Tuning an antibody against ThiS

The target is the bacterial sulfur carrier protein ThiS: MNIVVNGCERDVPEDVTVADLIKLVGHAPDGRGIAAARNGEVVNRHRWGATAVEEGDRVEILGAVQGG

The starting binder is an antibody Fv, its heavy chain (HC) and light chain (LC) each numbered sequentially: VH: EVQLVESGGGLVQPGGSLKLSCAASGFTLGNYWIHWVRQASGKGLEWVGRIERKSNSGATAYAASMRGRLTISRDDSKNTAFLQMNSLKSDDTAMYYCVIEKDTVFDQWGQGTLVTVSS VL: DIVMTQSPLSLSVTPGEPASISCRSSQSLLDDDDGNTLEWYLQKPGQSPQPLIYLVSKRVSGVPDRFSGSGSGTDFTLKIIRVEAEDAGTYYCMQLGPKSETFGQGTRLEIK

Predicted starting complex, target first:
Amino acid sequence: MNIVVNGCERDVPEDVTVADLIKLVGHAPDGRGIAAARNGEVVNRHRWGATAVEEGDRVEILGAVQGG
Amino acid sequence: EVQLVESGGGLVQPGGSLKLSCAASGFTLGNYWIHWVRQASGKGLEWVGRIERKSNSGATAYAASMRGRLTISRDDSKNTAFLQMNSLKSDDTAMYYCVIEKDTVFDQWGQGTLVTVSS
Amino acid sequence: DIVMTQSPLSLSVTPGEPASISCRSSQSLLDDDDGNTLEWYLQKPGQSPQPLIYLVSKRVSGVPDRFSGSGSGTDFTLKIIRVEAEDAGTYYCMQLGPKSETFGQGTRLEIK
Repeated sequence: MNIVVNGCERDVPEDVTVADLIKLVGHAPDGRGIAAARNGEVVNRHRWGATAVEEGDRVEILGAVQGG
Repeated sequence: EVQLVESGGGLVQPGGSLKLSCAASGFTLGNYWIHWVRQASGKGLEWVGRIERKSNSGATAYAASMRGRLTISRDDSKNTAFLQMNSLKSDDTAMYYCVIEKDTVFDQWGQGTLVTVSS
Repeated sequence: DIVMTQSPLSLSVTPGEPASISCRSSQSLLDDDDGNTLEWYLQKPGQSPQPLIYLVSKRVSGVPDRFSGSGSGTDFTLKIIRVEAEDAGTYYCMQLGPKSETFGQGTRLEIK
């Protein structure tokens, strides 16, 4: 499926979660200092792994990313 | 058609064990976190525990009152989740629901399976 | 586990009048990045529970706008502006957290 992550188009598997996307772009091992939103709604940290993304979703991942 | 169907409930003696099943049809259970929630007759809802999707971590969590007596598992190849209950007590008598979490919400509930713990 | 306490436990309301249900947590829910969140559910007689509110105040798709949620810290409220006959049932708050989920004991709403 095709989604937008931090303004960039990406082709990802259909079973991807917000947690998977954070692993893809994030550098914080425990997720501290990272915030995520899907289509403008905040996704609580403890529920990143429960939040599937869908075709055309816009996901924003902000935080302390090493080497950016 | 999307369905969750619980099974494996029944009458069991105190101290006994029982394994409940939750079978999904019409969707892929492996994509979701799965919860078990119980409700004693005429009483409120009580969260029992959960299992995360395996592609993520497969981690489990349990209500403090149930810790040490429960194991939640899943077999995504059979589109089924399980609740193993041990050391059953009379106050474990309840309807047990299988629930999927979608978008942080307990979205789809099964019809429930009744567990009766009585001598 | 976080204990959720609802009040009142039972409420009887005339159609068209407002209703308000309180939910209190044993500890603060919205304290930091690991903050718990709060949801509201309705169980109509003979039915499985259905979600109403998530993230304290956001309505689930298809839920009428007469339902609203509010609160922070330890105190949360579900309000129904104008109660209708179809609103009868038992309302539960639920906290969702990193370690566990917890329901309140329920508030039964009857329509006079």

All structures and binding effects described here are predicted, not measured.

The first mutant changes HC R to S at position 53 and HC T to D at position 104. It comes out far behind the starting design, our initial reference, in the prediction. In the reference, HC R53 hydrogen bonds to the backbone of target D15 and rests on T17, while HC T104 lies against target R47. The mutant cannot be placed reliably on ThiS, so its contacts are unknown.

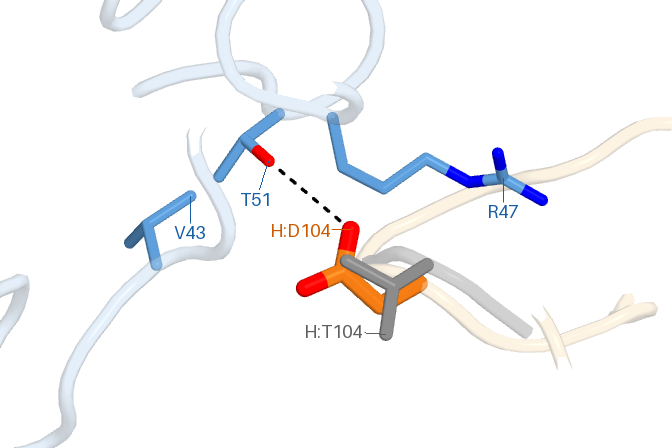
HC T to D at position 104 near target V43, R47 and T51, with the old side chain gray, the new one orange and target residues blue. These views use one predicted model apiece and draw its polar contacts as dashes; the text goes by what most predictions agree on, which may be fewer bonds.

Changing HC R to F at position 53 and HC E to N at position 101 also lands far behind. Again no dependable pose emerges. Besides giving up HC R53, this mutant removes the charge that lets HC E101 form a salt bridge with target R47, and either loss could matter.

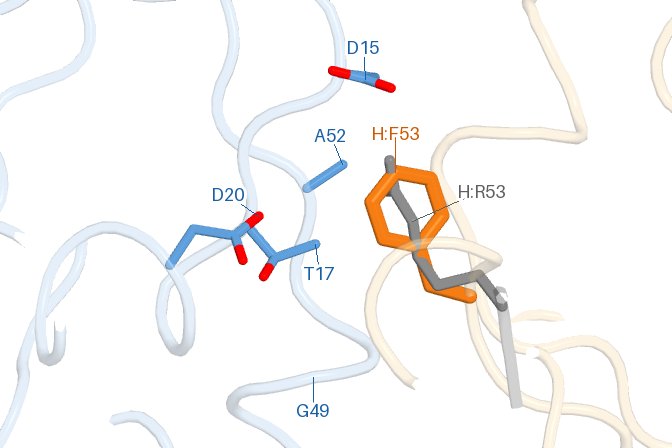
HC R to F at position 53, with target D15, T17 and D20.

With LC G to R at position 35 and LC T to I at position 37, the design comes out ahead in the prediction and becomes the reference. The backbone at LC 35 now hydrogen bonds to target N44 as well as H46. LC I37 packs against both, where threonine only grazed N44. Nearby, LC D34 gains hydrogen bonds to the target backbone at R45 and H46, suggesting that the whole loop sits more snugly.

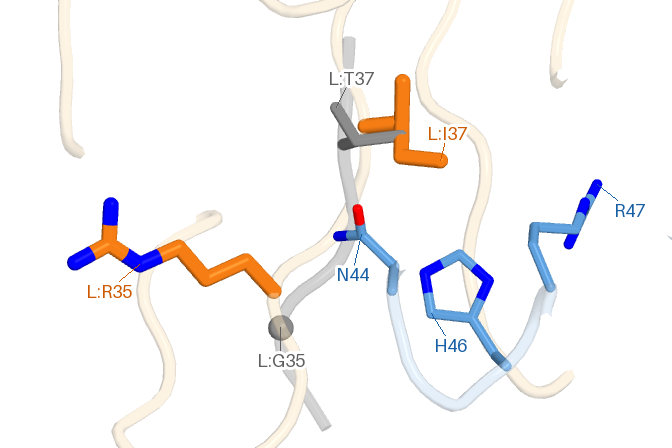
LC G to R at position 35 and T to I at position 37, with target N44, H46 and R47.

The next mutant, HC W to L at position 33 with LC D to L at position 33, falls behind. The broad ring of HC W33 covers target R47, G49 and A50 and donates a hydrogen bond to the G49 backbone. Leucine reaches only A50, a likely source of the loss. LC L33 also gives up the aspartate's faint touch on target R45.

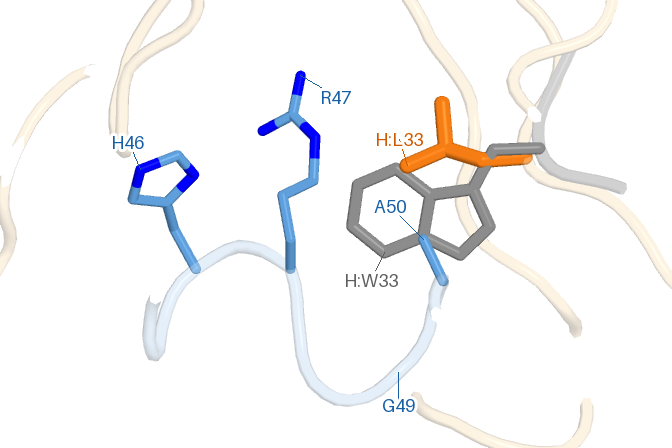
HC W to L at position 33, with target R47, G49 and A50.

HC N to Y at position 56 and LC E to Q at position 101 together trail the reference. The tyrosine keeps the contact with target G49 and adds A19. The neutral glutamine, however, merely brushes target R47 where glutamate made a salt bridge, which may outweigh the added packing.

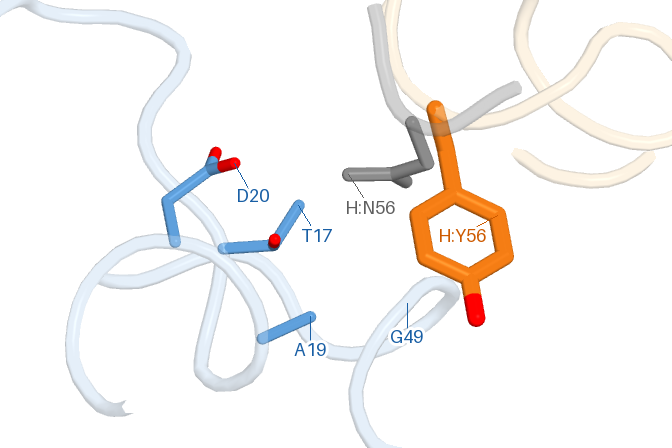
HC N to Y at position 56, with target A19 and G49.

Pairing LC I to L at position 37 with LC P to H at position 98 puts the design far behind in the prediction. Both old side chains lie against target H46, and neither replacement does: leucine keeps only N44, and histidine skims R47. LC D34 loses its hydrogen bonds to the target backbone, and new contacts from LC positions 31 to 33 apparently fail to compensate.

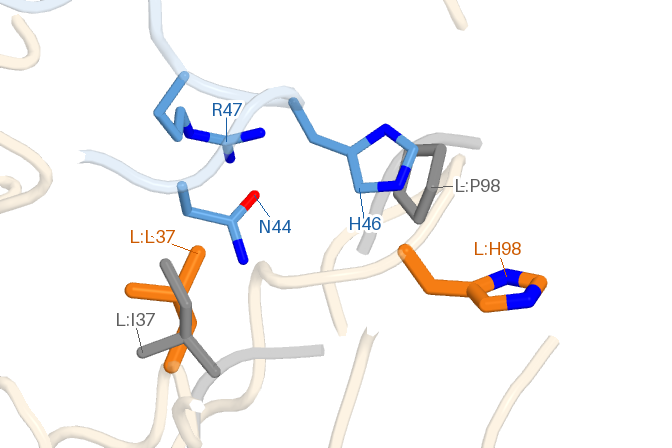
LC I to L at position 37 and P to H at position 98, with target N44, H46 and R47.

A mutant with HC S to N at position 55 and HC D to N at position 103 comes out about level, so the reference stays. HC 55 shifts a glancing contact from target D20 to D15. HC 103 trades its salt bridge with target R38 for a hydrogen bond to the A52 backbone, so that bridge seems replaceable.

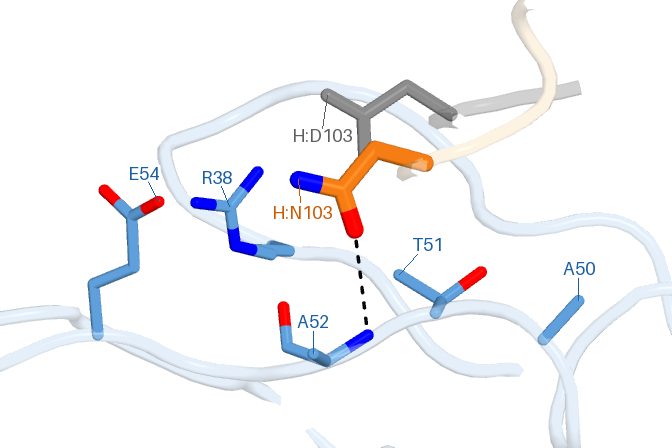
HC D to N at position 103, with target R38 and A52.

HC N to S at position 31 and HC T to S at position 104 move the design ahead, and both are carried forward. HC S31 hydrogen bonds to target D15, which the asparagine hardly met. HC S104 sits more lightly on target R47 than threonine did, and just reaches T51. The new hydrogen bond is a plausible explanation, though the two changes are not tested separately.

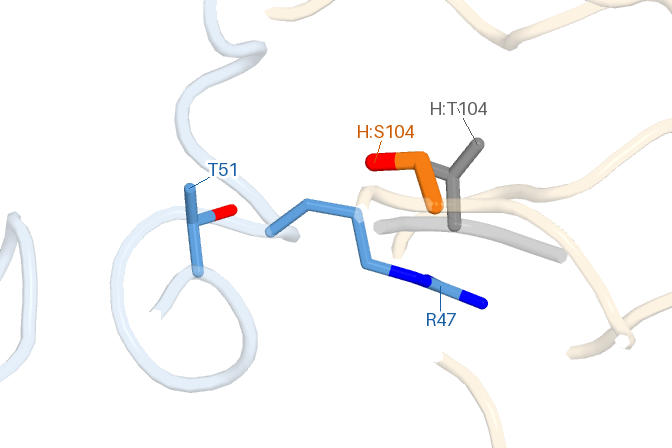
HC T to S at position 104, with target R47 and T51.

For HC N to R at position 56 with LC G to S at position 97, the prediction puts the mutant behind. The arginine leaves target G49 for a salt bridge with D20 and a hydrogen bond to the D15 backbone. LC S97 keeps its backbone hydrogen bond to target R47, while LC D34 stops packing against target R45. These mixed contacts do not clearly explain the result.

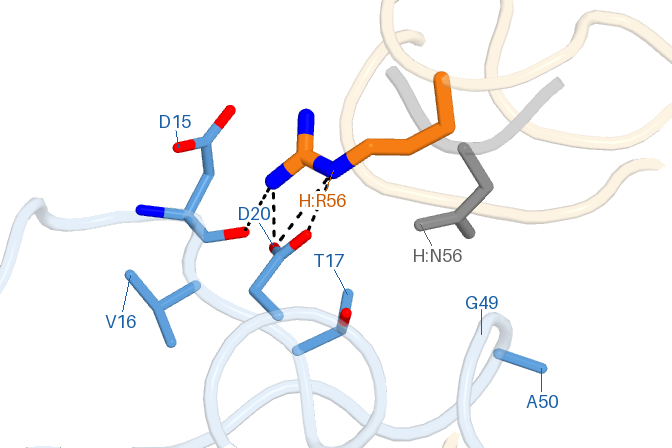
HC N to R at position 56, with target D15, D20 and G49.

Changing HC N to G at position 56 and HC S to G at position 104 gives roughly a tie, and neither is kept. The glycines make no lasting contact with ThiS. The packing of HC N56 against target G49, and the light touches of HC S104, therefore seem to contribute little.

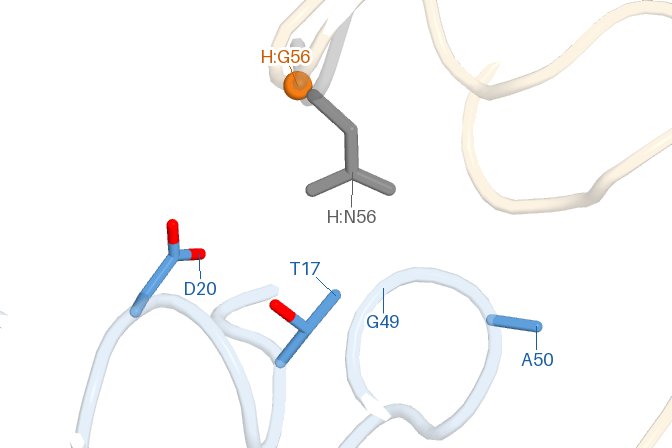
HC N to G at position 56, with target D20 and G49.

HC S to D at position 31, combined with LC D to S at position 33, comes out behind. HC D31 puts a negative charge beside target D15 in place of a hydrogen bond, and HC R53 loses the salt bridge it now makes to D15 in the reference. LC 33 swaps its own acquired salt bridge with target R45 for a hydrogen bond between backbones. Poorer charge matching at either site could be responsible.

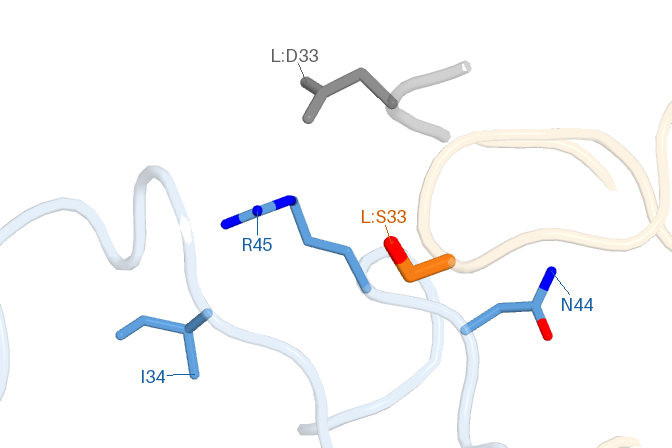
LC D to S at position 33 near target N44 and R45, with the old binder laid onto the new pose.

With HC R to H at position 53 and HC D to K at position 103, the design again drops behind. The shorter histidine loses target D15 and T17 and only brushes G49. The lysine finds a salt bridge with target E54, but also sits against the positive R38, which probably offsets the gain.

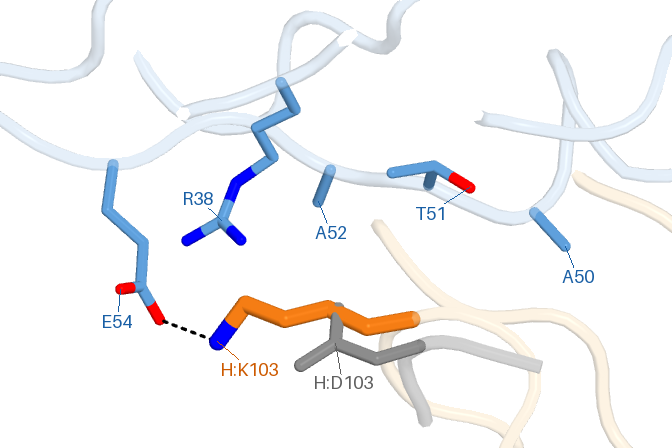
HC D to K at position 103, with target R38 and E54.

HC D to E at position 103 plus LC L to Y at position 96 ends up far behind in the prediction. The longer glutamate still pairs with target R38 but approaches the negative E54. The tyrosine lies against target R47 as leucine did, yet LC D34 loses contacts with target R45 and H46. The extra bulk may be unsettling the neighboring loop.

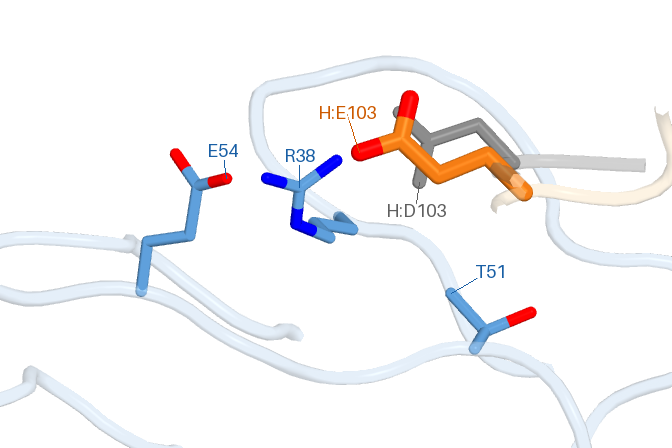
HC D to E at position 103, with target R38, T51 and E54.

Another mutant takes HC R to K at position 50 and HC E to Y at position 101, and it trails by a wide margin. HC R50 sits near the like-charged target R47, while HC E101 supplies an opposite charge. Losing that acid is a reasonable suspect, but the predicted pose is too uncertain to tell.

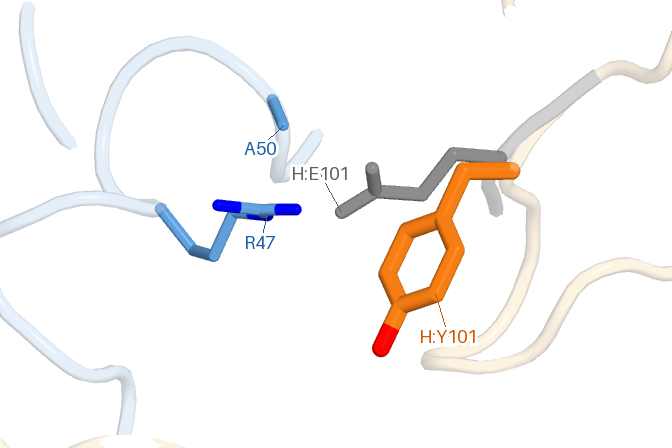
HC E to Y at position 101 near target R47 and A50, with the mutant laid onto the reference pose.

LC R to F at position 35 and LC G to Q at position 97 leave the design behind the reference. Both old residues hydrogen bond through their backbones, LC R35 to target N44 and H46, and LC G97 to target R47. Now phenylalanine rests on target V42 and N44, glutamine only grazes H46 and R47, and LC D34 loses contacts too. Loop shape may matter more here than added surface.

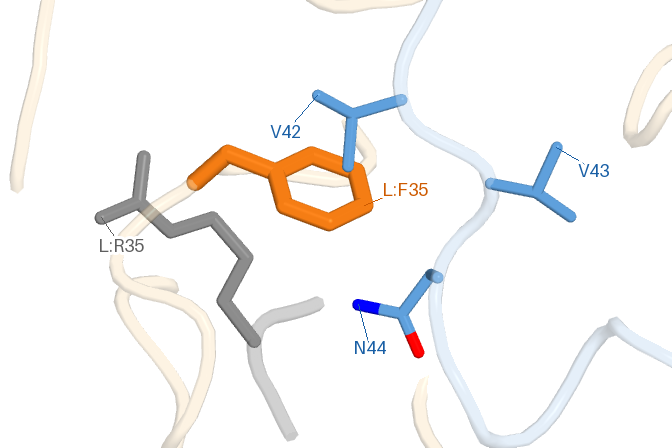
LC R to F at position 35 near target V42 and N44, with the old binder laid onto the new pose.

Changing HC G to Y at position 58 and LC L to M at position 55 brings the design out ahead, making it the reference. The flexible methionine packs against target E41, whereas leucine only skimmed V42 and N44. HC 58 has no consistent target contact before or after, so any contribution it makes is presumably indirect.

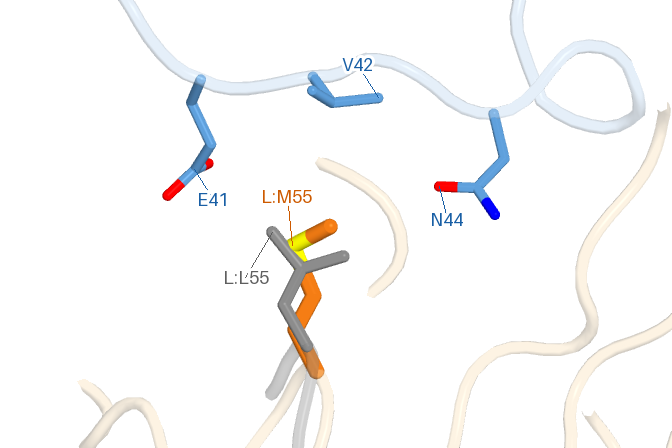
LC L to M at position 55, with target E41, V42 and N44.

HC E to R at position 101 with LC E to G at position 101 comes out far behind in the prediction. Both glutamates form salt bridges with target R47 in the reference. Reversing one charge and deleting the other probably makes the pocket inhospitable to that arginine, and no reliable pose is found.

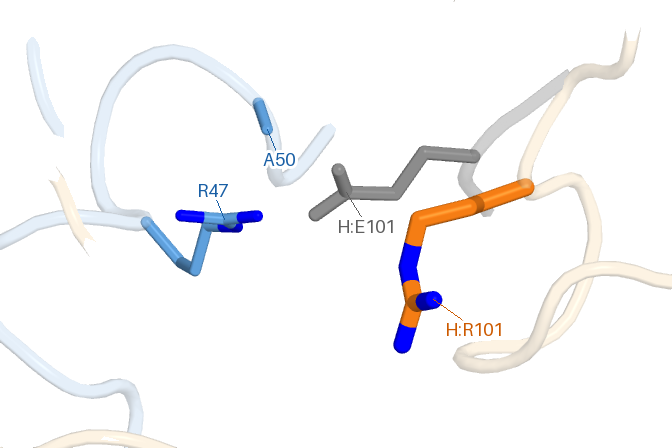
HC E to R at position 101 near target R47 and A50, with the mutant laid onto the reference pose.

The best design carries HC S31, Y58 and S104 with LC R35, I37 and M55, and comes out far ahead of the start, with a confidently predicted interface: VH: EVQLVESGGGLVQPGGSLKLSCAASGFTLGSYWIHWVRQASGKGLEWVGRIERKSNSYATAYAASMRGRLTISRDDSKNTAFLQMNSLKSDDTAMYYCVIEKDSVFDQWGQGTLVTVSS VL: DIVMTQSPLSLSVTPGEPASISCRSSQSLLDDDDRNILEWYLQKPGQSPQPLIYMVSKRVSGVPDRFSGSGSGTDFTLKIIRVEAEDAGTYYCMQLGPKSETFGQGTRLEIK

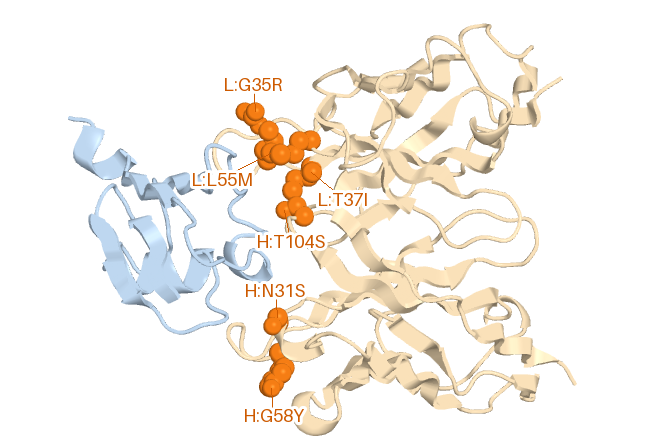
The final complex, with ThiS pale blue, the binder pale orange and side chains that differ from the start as orange spheres.

What does ThiS want from a binder? Since the changes come in pairs, single-position lessons are inferences. The predictions most clearly favor an acidic pocket for target R47, with HC E101 and LC E101 supplying charge, HC W33 and LC L96 providing walls, and LC G97 offering a backbone hydrogen bond. Along target N44 to H46, they favor close nonpolar packing from LC I37 and P98, backbone hydrogen bonds from LC R35, and the acidic LC D33 and D34 beside target R45.

Elsewhere, target D15 is best matched by the small hydroxyl side chain of HC S31 and the long, positive HC R53. Target E41 is met by packing from LC M55, a hydrogen bond from LC Y54 and a salt bridge from LC K58. HC 56 and 104 appear to tolerate glycine, and HC 103 a neutral amide. The predictions argue against removing the acids around target R47, shrinking HC W33, placing an acid beside target D15, or adding bulk at LC positions 96 to 98.